# Tuning an antibody interface against a Streptomyces thioredoxin family protein

The target is a thioredoxin family protein from Streptomyces, or possibly one domain of it. Its site consists mostly of loops, where a small nonpolar patch leads into a strongly acidic stretch, with a few residues supplied by helices and a strand.

Target sequence: MELTVLVVPECPHTAPLRERLTRVLQGCTDVTVTWREVTDPEEAERLGMHGSPTLLVDGADPFARPDEEPSLSCRVLGLPSPDRLRRALARPDRP

Starting antibody Fv: VH: QVQLVQSGAEVKKPGASVKVSCRASGYTFTDYFISWVRQAPGQGLEWMGWIYPRFDDPDYSQKLQGRVTMTTDTSTNTVYMELRTLQSDDTAVYYCARQEVSSGLISKDDRKEVWGQGTTVTVSS VL: DVVMTQSPLSLPVTLGQPASISCRSSQSLVDNNGNNKLNWFQQGPGQSPRRLIYKASVRESGVPDRFSGSGSGTDFTLKISRVEAEDVGVYYCMQSLQNPETFGGGTKVEIK

Structure prediction before any mutation:
């Protein structure tokens, strides 16, 4: 399972999310986490970034809403709860 | 071509449940949300909720919380909407609709919101 | 709940003339990203609804450019620059900012 976390520079949510992910992922050995700093609006669009931070689980945002537009805004959401994170990570989509 | 095909009309008694299916074709089922909207006779539109099939994760209208369940079957590309404890004011046409997830990789034509044909549910004693 | 108020409720229009429909929300529809979460739908007689406009002003794919949306915050407008016979039906605005998502009461457009 690949996790990608998209953030903008100096977003105040980056450090708290990193800490929460570390706790939730304790004991997980089959998870790769990549943190990616995004400053380019075209890159945000290509990646499906919905503000900062955006968590992608195998390239999809489990916390997205319908018709949500790409965004570099750092004031969109607070952090997902540990329980929401565990649910999103426990049930990856199967093609 | 993108299609949503819904199950046929249903007649129910008060207190029963109904399960409406919405079968998707012509696109990657897990890449889009499915929303449900109903329309009582002679009335406007009412949002019921949506589900993200990739994560089997629904969001229900607070008015219907506890009475509605949305599920997916990725083997048949089908979303089900179940409404329980039916009353006469649940009589309506029920629509499913496809909504995009912003990924930046989906073409403009693939972003189009597409609707099912509607399913009439009649609740009468 | 966010209350959506449309005006007029009925709009008889001469073929080829412009039409304008107003929608007002009980609270701002601007999300944390600065987008107006306001949509416009059209429902022809006996047909399923279809989305015309999202984010207040962005046309859905395949929607003719005679349809345009404008406004921000709480006040929004749908315009049809030249009404055609196929434009007959009921038009709904809808906010997608908050659960429950809510529709306006509808505006019936008909050719007089």
């Amino acid at each position: 399972m690949e996790l990608t976390v998209l953030v903008v520079p100096e977003c105040p949510h980056t450090a708290p999310l990193r800490e929460r992910l570390t706790r939730v992922l304790q004991g997980c050995t089959d998870v790769t986490v990549t943190w990616r700093e995004v400053t380019d609006p075209e890159e945000a669009e290509r990646l499906g970034m919905h503000g900062s931070p955006t968590l992608l689980v195998d390239g999809a945002d489990p916390f997205a809403r319908p018709d949500e537009e790409p965004s570099l805004s750092c004031r969109v959401l607070g952090l997902p709860s540990p329980d929401r994170l565990r649910r999103a990570l426990a049930r990856p989509d199967r093609p | 071509q993108v299609q949503l095909v819904q199950s046929g009309a249903e007649v129910k008694k008060p207190g029963a449940s109904v399960k409406v299916s919405c079968r998707a074709s012509g696109y990657t089922f897990t890449d889009y949300f499915i929303s449900w909207v109903r329309q009582a006779p002679g009335q406007g539109l009412e949002w019921m909720g949506w589900i993200y099939p990739r994560f089997d994760d629904p969001d229900y209208s607070q008015k219907l919380q506890g009475r509605v369940t949305m599920t997916t079957d990725t083997s048949t590309n089908t979303v089900y909407m179940e409404l329980r404890t039916l009353q006469s004011d649940d009589t309506a046409v029920y629509y499913c609709a496809r909504q995009e997830v912003s990924s930046g990789l989906i073409s403009k034509d693939d972003r189009k919101e597409v609707w099912g044909q509607g399913t009439t549910v009649t609740v009468s004693s | 709940d966010v209350v959506m108020t449309q005006s007029p409720l009925s709009l008889p229009v001469t073929l080829g003339q412009p039409a304008s429909i107003s929608c007002r929300s009980s609270q701002s529809l601007v999300d944390n990203n600065g987008n107006n979460k306001l949509n416009w739908f059209q429902q022809g007689p006996g047909q399923s609804p279809r989305r015309l406009i999202y984010k207040a002003s962005v046309r859905e794919s395949g929607v003719p450019d005679r349809f345009s949306g404008s406004g921000s915050g709480t006040d929004f407008t749908l315009k049809i620059s030249r009404v055609e016979a196929e434009d007959v039906g009921v038009y709904y605005c809808m906010q997608s900012l908050q659960n429950p998502e809510t529709f306006g009461g509808g505006t019936k457009v008909e050719i007089k």

All structures and outcomes here are computed, so they are plausible predictions that no measurement has confirmed. Numbering runs sequentially along each chain. Antibody residues are marked VH or VL, and unmarked residues belong to the target. Each variant is compared with the parent, the best design so far.

At the start, VH F55 rests on V57, A60, D61 and P62, while VH F33 and VH W50 lie against R65 and P66. Along the acidic stretch, VL R51 forms a salt bridge with D67, and VL K55 forms one with E69.

## The VH loops

With VH G104D, the antibody is predicted to bind more weakly, so the parent stays. The glycine makes a backbone hydrogen bond with E45, whereas the variant has no reliable placement on the target. Aspartate restricts the backbone and adds charge near a glutamate, either of which may be unfavorable in this version of CDR-H3.

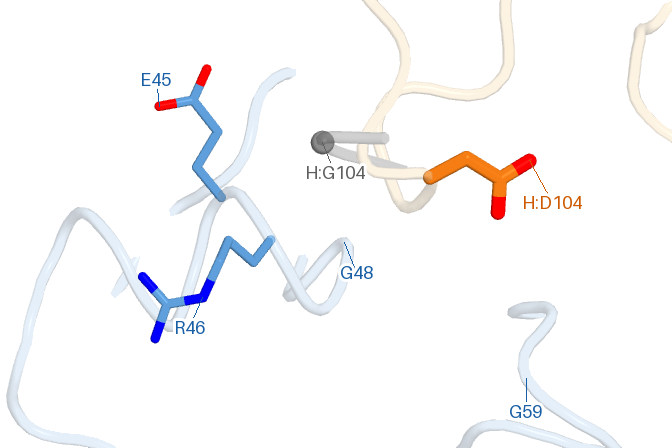
VH G104D is overlaid on the parent's pose near E45 and R46, with the old side chain gray, the new one orange and target residues blue. These views use one predicted model apiece and draw its polar contacts as dashes; a bond that most other predictions lack is treated as absent in the text.

The pair VH F55Y/L105V is also predicted to bind worse and is dropped. In the parent, VH F55 covers the patch around A60 and P62, and VH L105 has no lasting contact. A hydroxyl could be costly to bury on that patch, but the variant's pose is uncertain and neither mutation is tested alone.

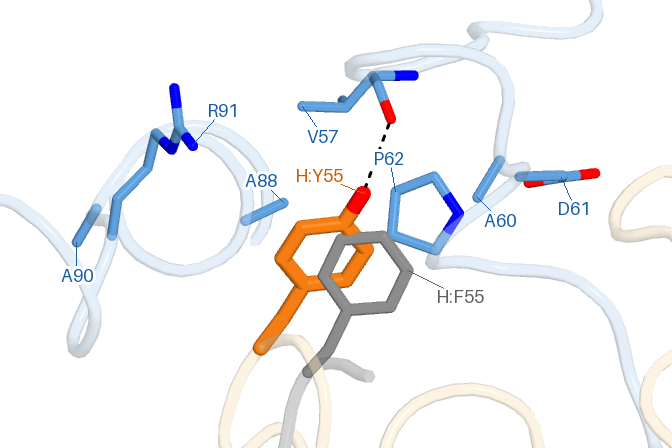
VH F55Y is shown with V57, A60, D61 and P62.

Reversing a charge with VH R111E gives a variant predicted to bind more weakly, so arginine remains. It has no stable target contact in the parent, and the variant cannot be placed with confidence, so contacts offer no explanation. Extra negative charge may simply suit this acidic site poorly.

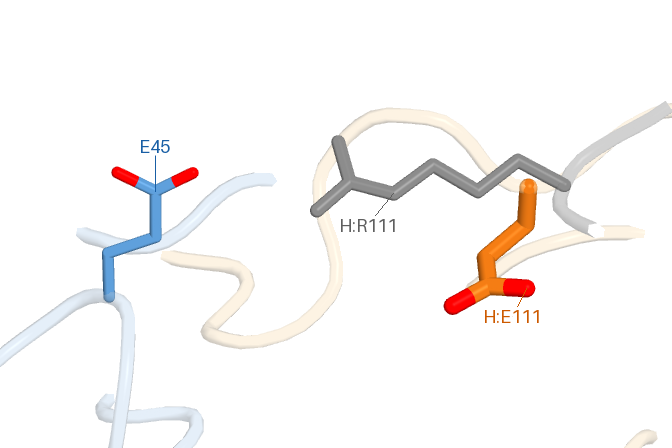
VH R111E is overlaid on the parent's pose beside E45.

VH S102Y is predicted to bind more tightly and becomes the parent. Serine touches E68 and hydrogen-bonds to its backbone. Tyrosine instead lies against E45, E69 and P70 and hydrogen-bonds to E45, while keeping the main-chain bond to H50. Its broad ring probably covers surface that serine cannot reach. Elsewhere, VL K37 gains a hydrogen bond to the D67 backbone, and VL S96 loses its bond to R65.

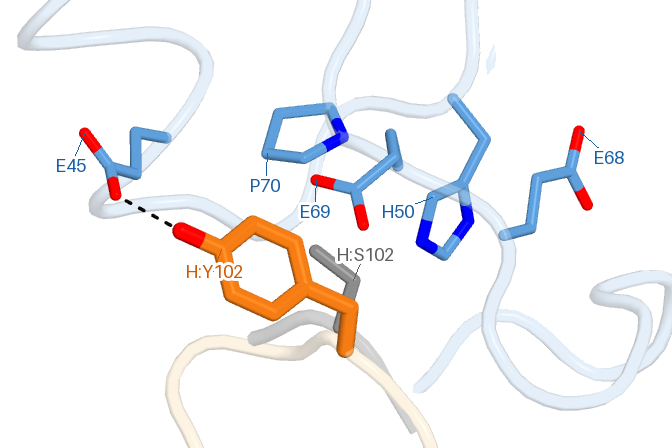
VH S102Y is shown among E45, H50, E68, E69 and P70.

Next comes VH W50K/R54H, which is predicted to bind far worse and is discarded. In the parent, VH W50 presses against R65 and P66, while VH R54 touches A60 and bonds to the D58 backbone. The variant has no dependable pose. Trading an aromatic ring for a positive charge beside R65 is a plausible cause, though either mutation could be responsible.

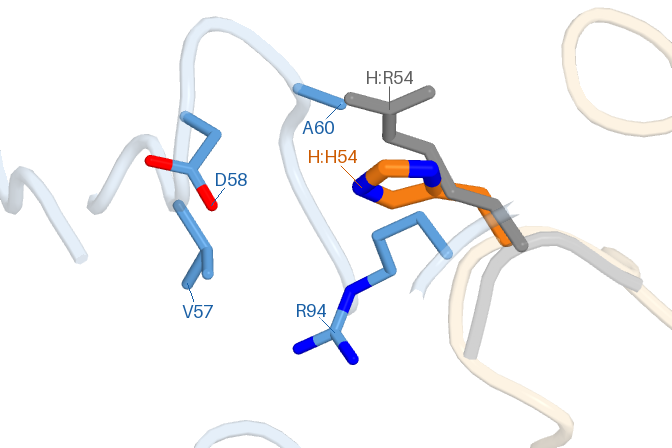
VH R54H is overlaid on the parent's pose near V57, D58 and A60.

## CDR-H3 and the VL side of the interface

VH L105N leaves predicted binding about the same and is not kept. In this parent the leucine touches G59 and A60, whereas asparagine finds no regular partner. VH Y102 also loses its packing with E69, while VH E113 is no longer near the like-charged D67. These changes may offset each other, or simply matter little.

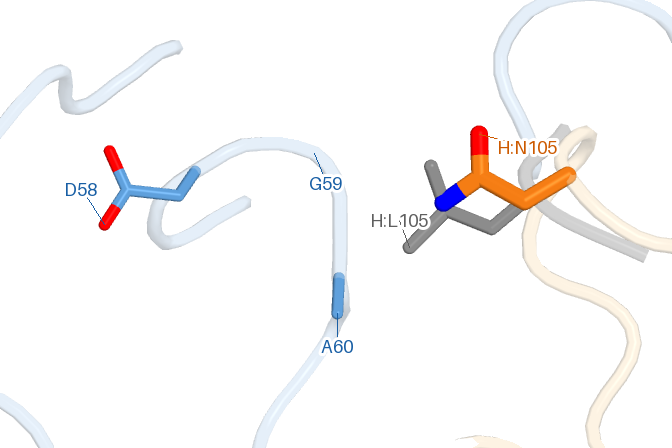
VH L105N is shown beside D58, G59 and A60.

The conservative swap VL K37R is predicted to bind about as well as the parent, which stays. Both side chains hydrogen-bond to the D67 backbone. Arginine adds some packing against D67, but apparently does much the same job as lysine.

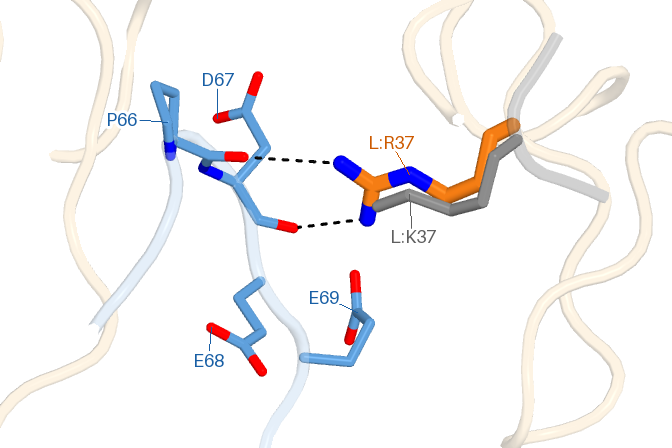
VL K37R is shown with P66, D67, E68 and E69.

Combining two arginines, VH L105R/VL Y54R is predicted to bind better, and both are carried forward. VL R54 forms a salt bridge with E69, where tyrosine had no consistent contact. VH R105 only grazes D58 and G59, replacing leucine's packing on G59 and A60, and VL K37 loses its bond to D67. The new bridge is an appealing explanation, but both mutations add positive charge near acidic residues and their effects cannot be separated.

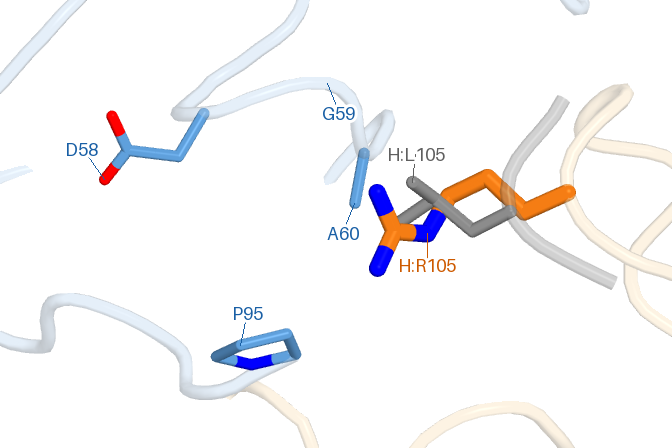
VH L105R is shown near D58, G59 and A60.

## Charges and rings on the VH face

Removing a side chain with VH D56G makes little difference to predicted binding, and the parent is retained. The aspartate pairs with R91 in the starting design, but here neither it nor glycine holds a target contact. A salt bridge appears between VH D59 and R65 as another disappears between VH K108 and E45, possibly an even trade.

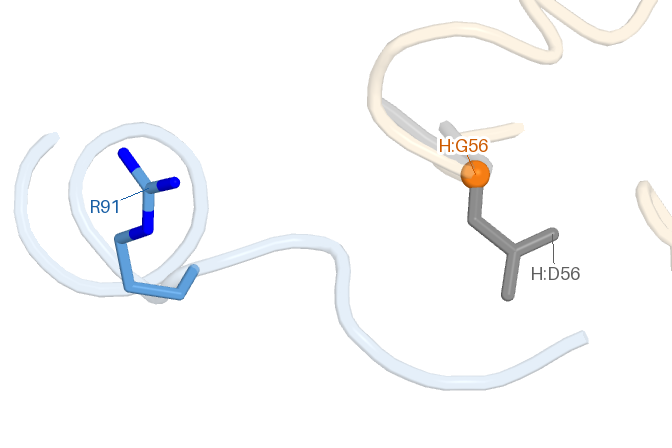
VH D56G is shown with R91.

The variant VH E100W is predicted to bind far more tightly and takes over as parent. Glutamate makes a backbone hydrogen bond with D67 but also puts two negative charges close together. Tryptophan does neither and only brushes P66, so relief of repulsion seems a likelier explanation than its own packing. Neighboring changes may help too: VH Y102 and VH R111 gain packing against E45, and VL K37 regains its bond to the D67 backbone. In exchange, VH Y102 loses contact with D67 and VH K108 loses its bridge to E45.

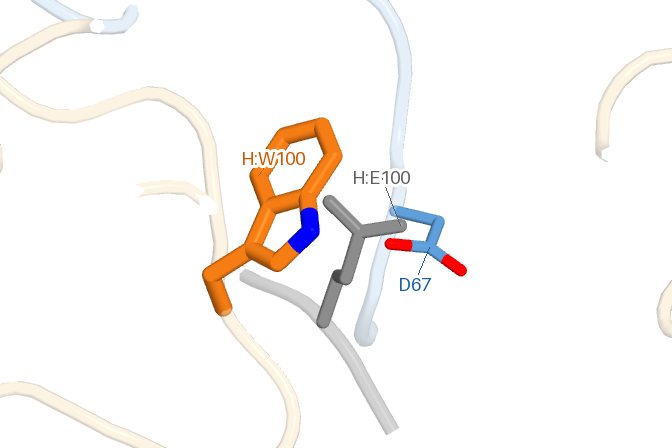
VH E100W is shown next to D67.

With VH F33Y/Y102L, the design is predicted to bind much more weakly, and neither mutation is kept. VH Y33 still touches P66 and adds a hydrogen bond to the A64 backbone, but gives up packing against R65. VH L102 holds on to E45, H50 and P70 and reaches G48, yet loses tyrosine's packing and hydrogen bond with E69. The parent's backbone bond between VH G104 and R46 also disappears. Either substitution could account for the decline.

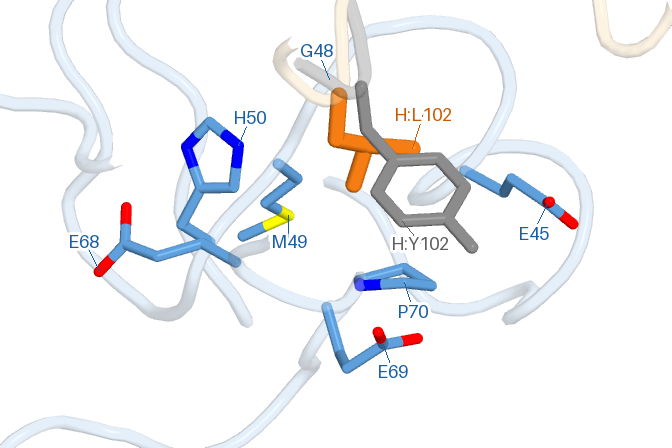
VH Y102L is shown among E45, G48, H50, E69 and P70.

VH S103R is predicted to bind far worse, so serine stays. Serine only skims the E45 to G48 segment and G59, and arginine makes similarly faint contact with G48 and A60. Around it, however, VH Y102 loses packing with E69, VH G104 its bond to R46, and VH R105 its bond to the D58 backbone. New contacts from VH Y102 to E45 and G48, and a bridge from VH D57 to R84, evidently do not compensate. The bulky side chain probably displaces the loop.

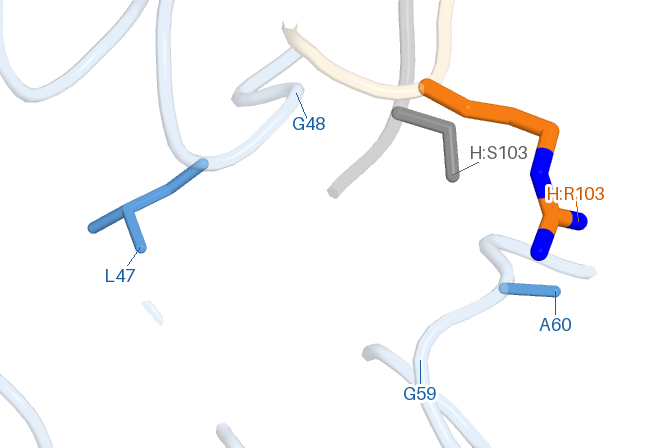
VH S103R is shown with L47, G48, G59 and A60.

Introducing VH F55K yields a variant predicted to bind much more weakly, and it is set aside. The ring's contacts with V57, A60, D61 and P62 vanish, and lysine ends up near the positive R84. Although VH Y52 now touches P62, lost nonpolar packing and added repulsion probably dominate.

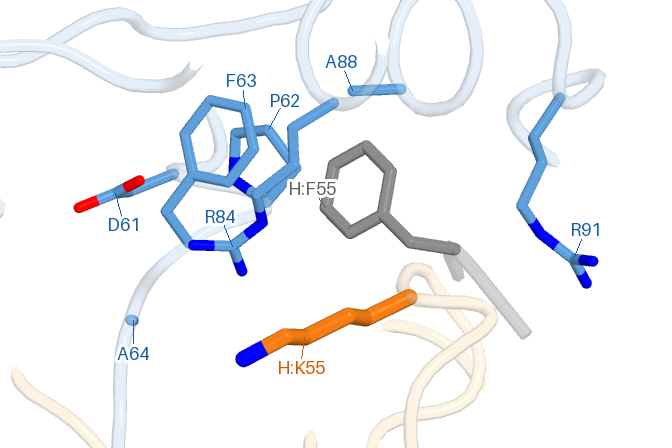
VH F55K is shown near D61, P62 and R84.

## The VL loops and the middle of CDR-H3

For VL L97I, predicted binding is essentially unchanged, and leucine is retained. Leucine has no persistent contact and isoleucine scarcely reaches R65, which suggests a peripheral position. VL K37 gains a salt bridge with D67 without evident benefit.

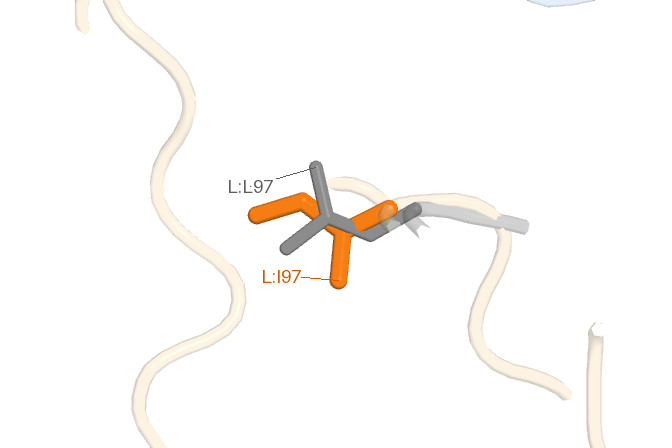
VL L97I is shown with no target residue close enough to draw.

The single mutant VH Y102D is predicted to bind far more weakly and is dropped. Aspartate keeps the backbone bond to H50 and still touches E69 and P70, but loses the packing against E45 and the hydrogen bond to E69. VH R111 loses its packing and salt bridge with E45, and VH G104 its bond to R46, although VL R54 gains a bridge to D67. A short, negative side chain appears poorly suited to a position between two glutamates.

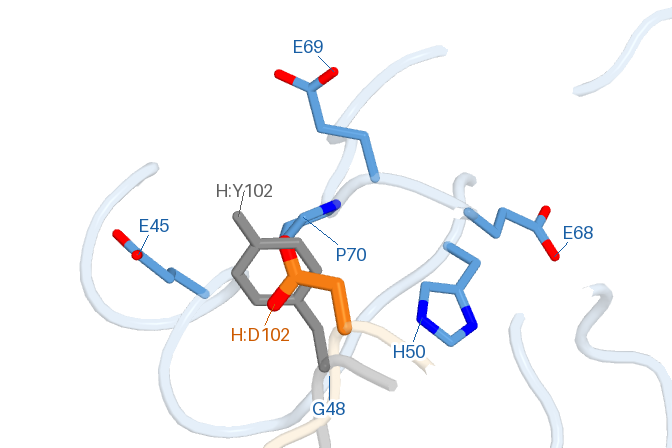
VH Y102D is shown among E45, H50, E69 and P70.

VH G104D/VL L97K is predicted to bind about as tightly as the parent and is not adopted. VH D104 preserves glycine's backbone bond with R46, adds a salt bridge to it and touches L47. VL K97, like leucine, has no regular partner, while VL K37 gains a bridge to D67. Alone in the starting design, VH G104D is predicted to bind worse. The loop's bond to R46 rather than E45 may now make aspartate acceptable, though the added lysine could also compensate.

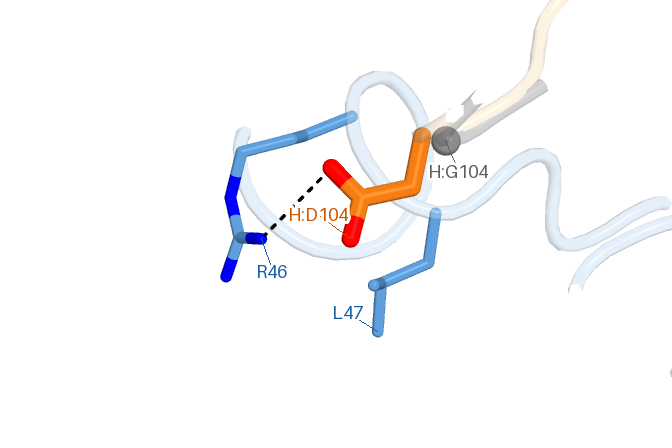
VH G104D is shown beside R46 and L47.

With VL K55W, the antibody is predicted to bind about equally well, so the parent stands. Lysine's salt bridge to E69 gives way to packing against D67 and E69 and a hydrogen bond to D67. VL R54 switches its bridge from E69 to D67, and VL N35 picks up a hydrogen bond to E69. The acidic stretch seems to accept either arrangement.

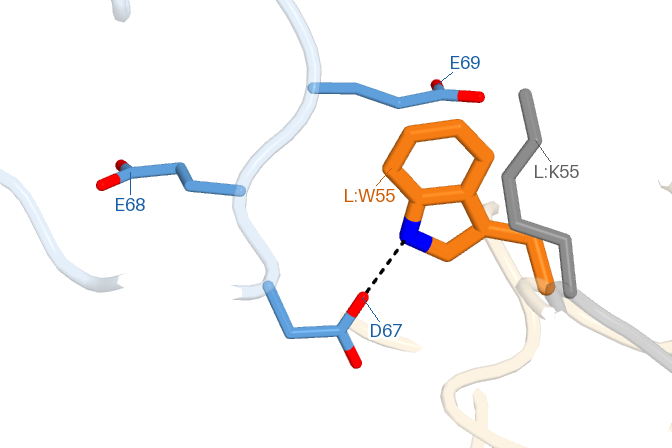
VL K55W is shown with D67, E68 and E69.

## The whole interface

The best design carries VH E100W/S102Y/L105R and VL Y54R, and is predicted to bind far more tightly than the starting antibody, with a confidently modelled interface.

Final sequence: VH: QVQLVQSGAEVKKPGASVKVSCRASGYTFTDYFISWVRQAPGQGLEWMGWIYPRFDDPDYSQKLQGRVTMTTDTSTNTVYMELRTLQSDDTAVYYCARQWVYSGRISKDDRKEVWGQGTTVTVSS VL: DVVMTQSPLSLPVTLGQPASISCRSSQSLVDNNGNNKLNWFQQGPGQSPRRLIRKASVRESGVPDRFSGSGSGTDFTLKISRVEAEDVGVYYCMQSLQNPETFGGGTKVEIK

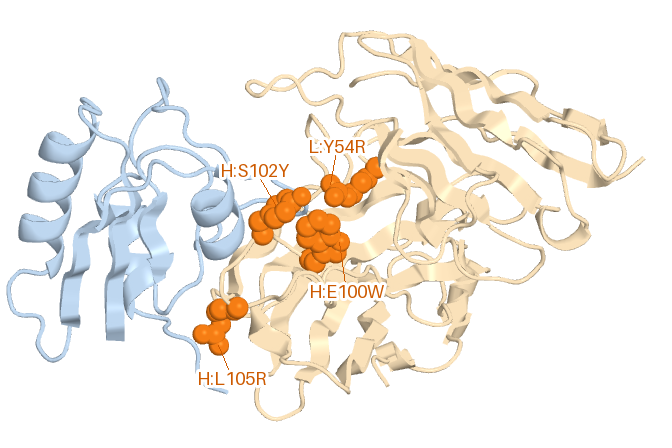
The final complex is shown with the target pale blue, the antibody pale orange and the side chains that differ from the start as orange spheres.

The predictions favor aromatic rings at the main packing sites: VH F55 on the patch of V57, A60, D61 and P62, and VH Y102 across E45, E69 and P70. VH F33 and VH W50 also look worth preserving against R65 and P66, though each is changed only alongside another mutation.

Around D67 and E69, they favor positive or hydrogen-bonding partners, supplied by VL K37, VL R51, VL R54 and VL K55, and an uncharged residue at VH position 100, where tryptophan is the only replacement tried. VH R111 likewise complements E45. A small side chain at VH position 103 appears to let CDR-H3 keep its hydrogen bonds to R46 and D58.

They disfavor acidic side chains at VH positions 100, 102 and 111, but positive charge is no general remedy. Lysine at VH position 55 and arginine at VH position 103 are both predicted to weaken binding greatly, so a charge is best placed where it has an opposite partner and leaves the packing intact.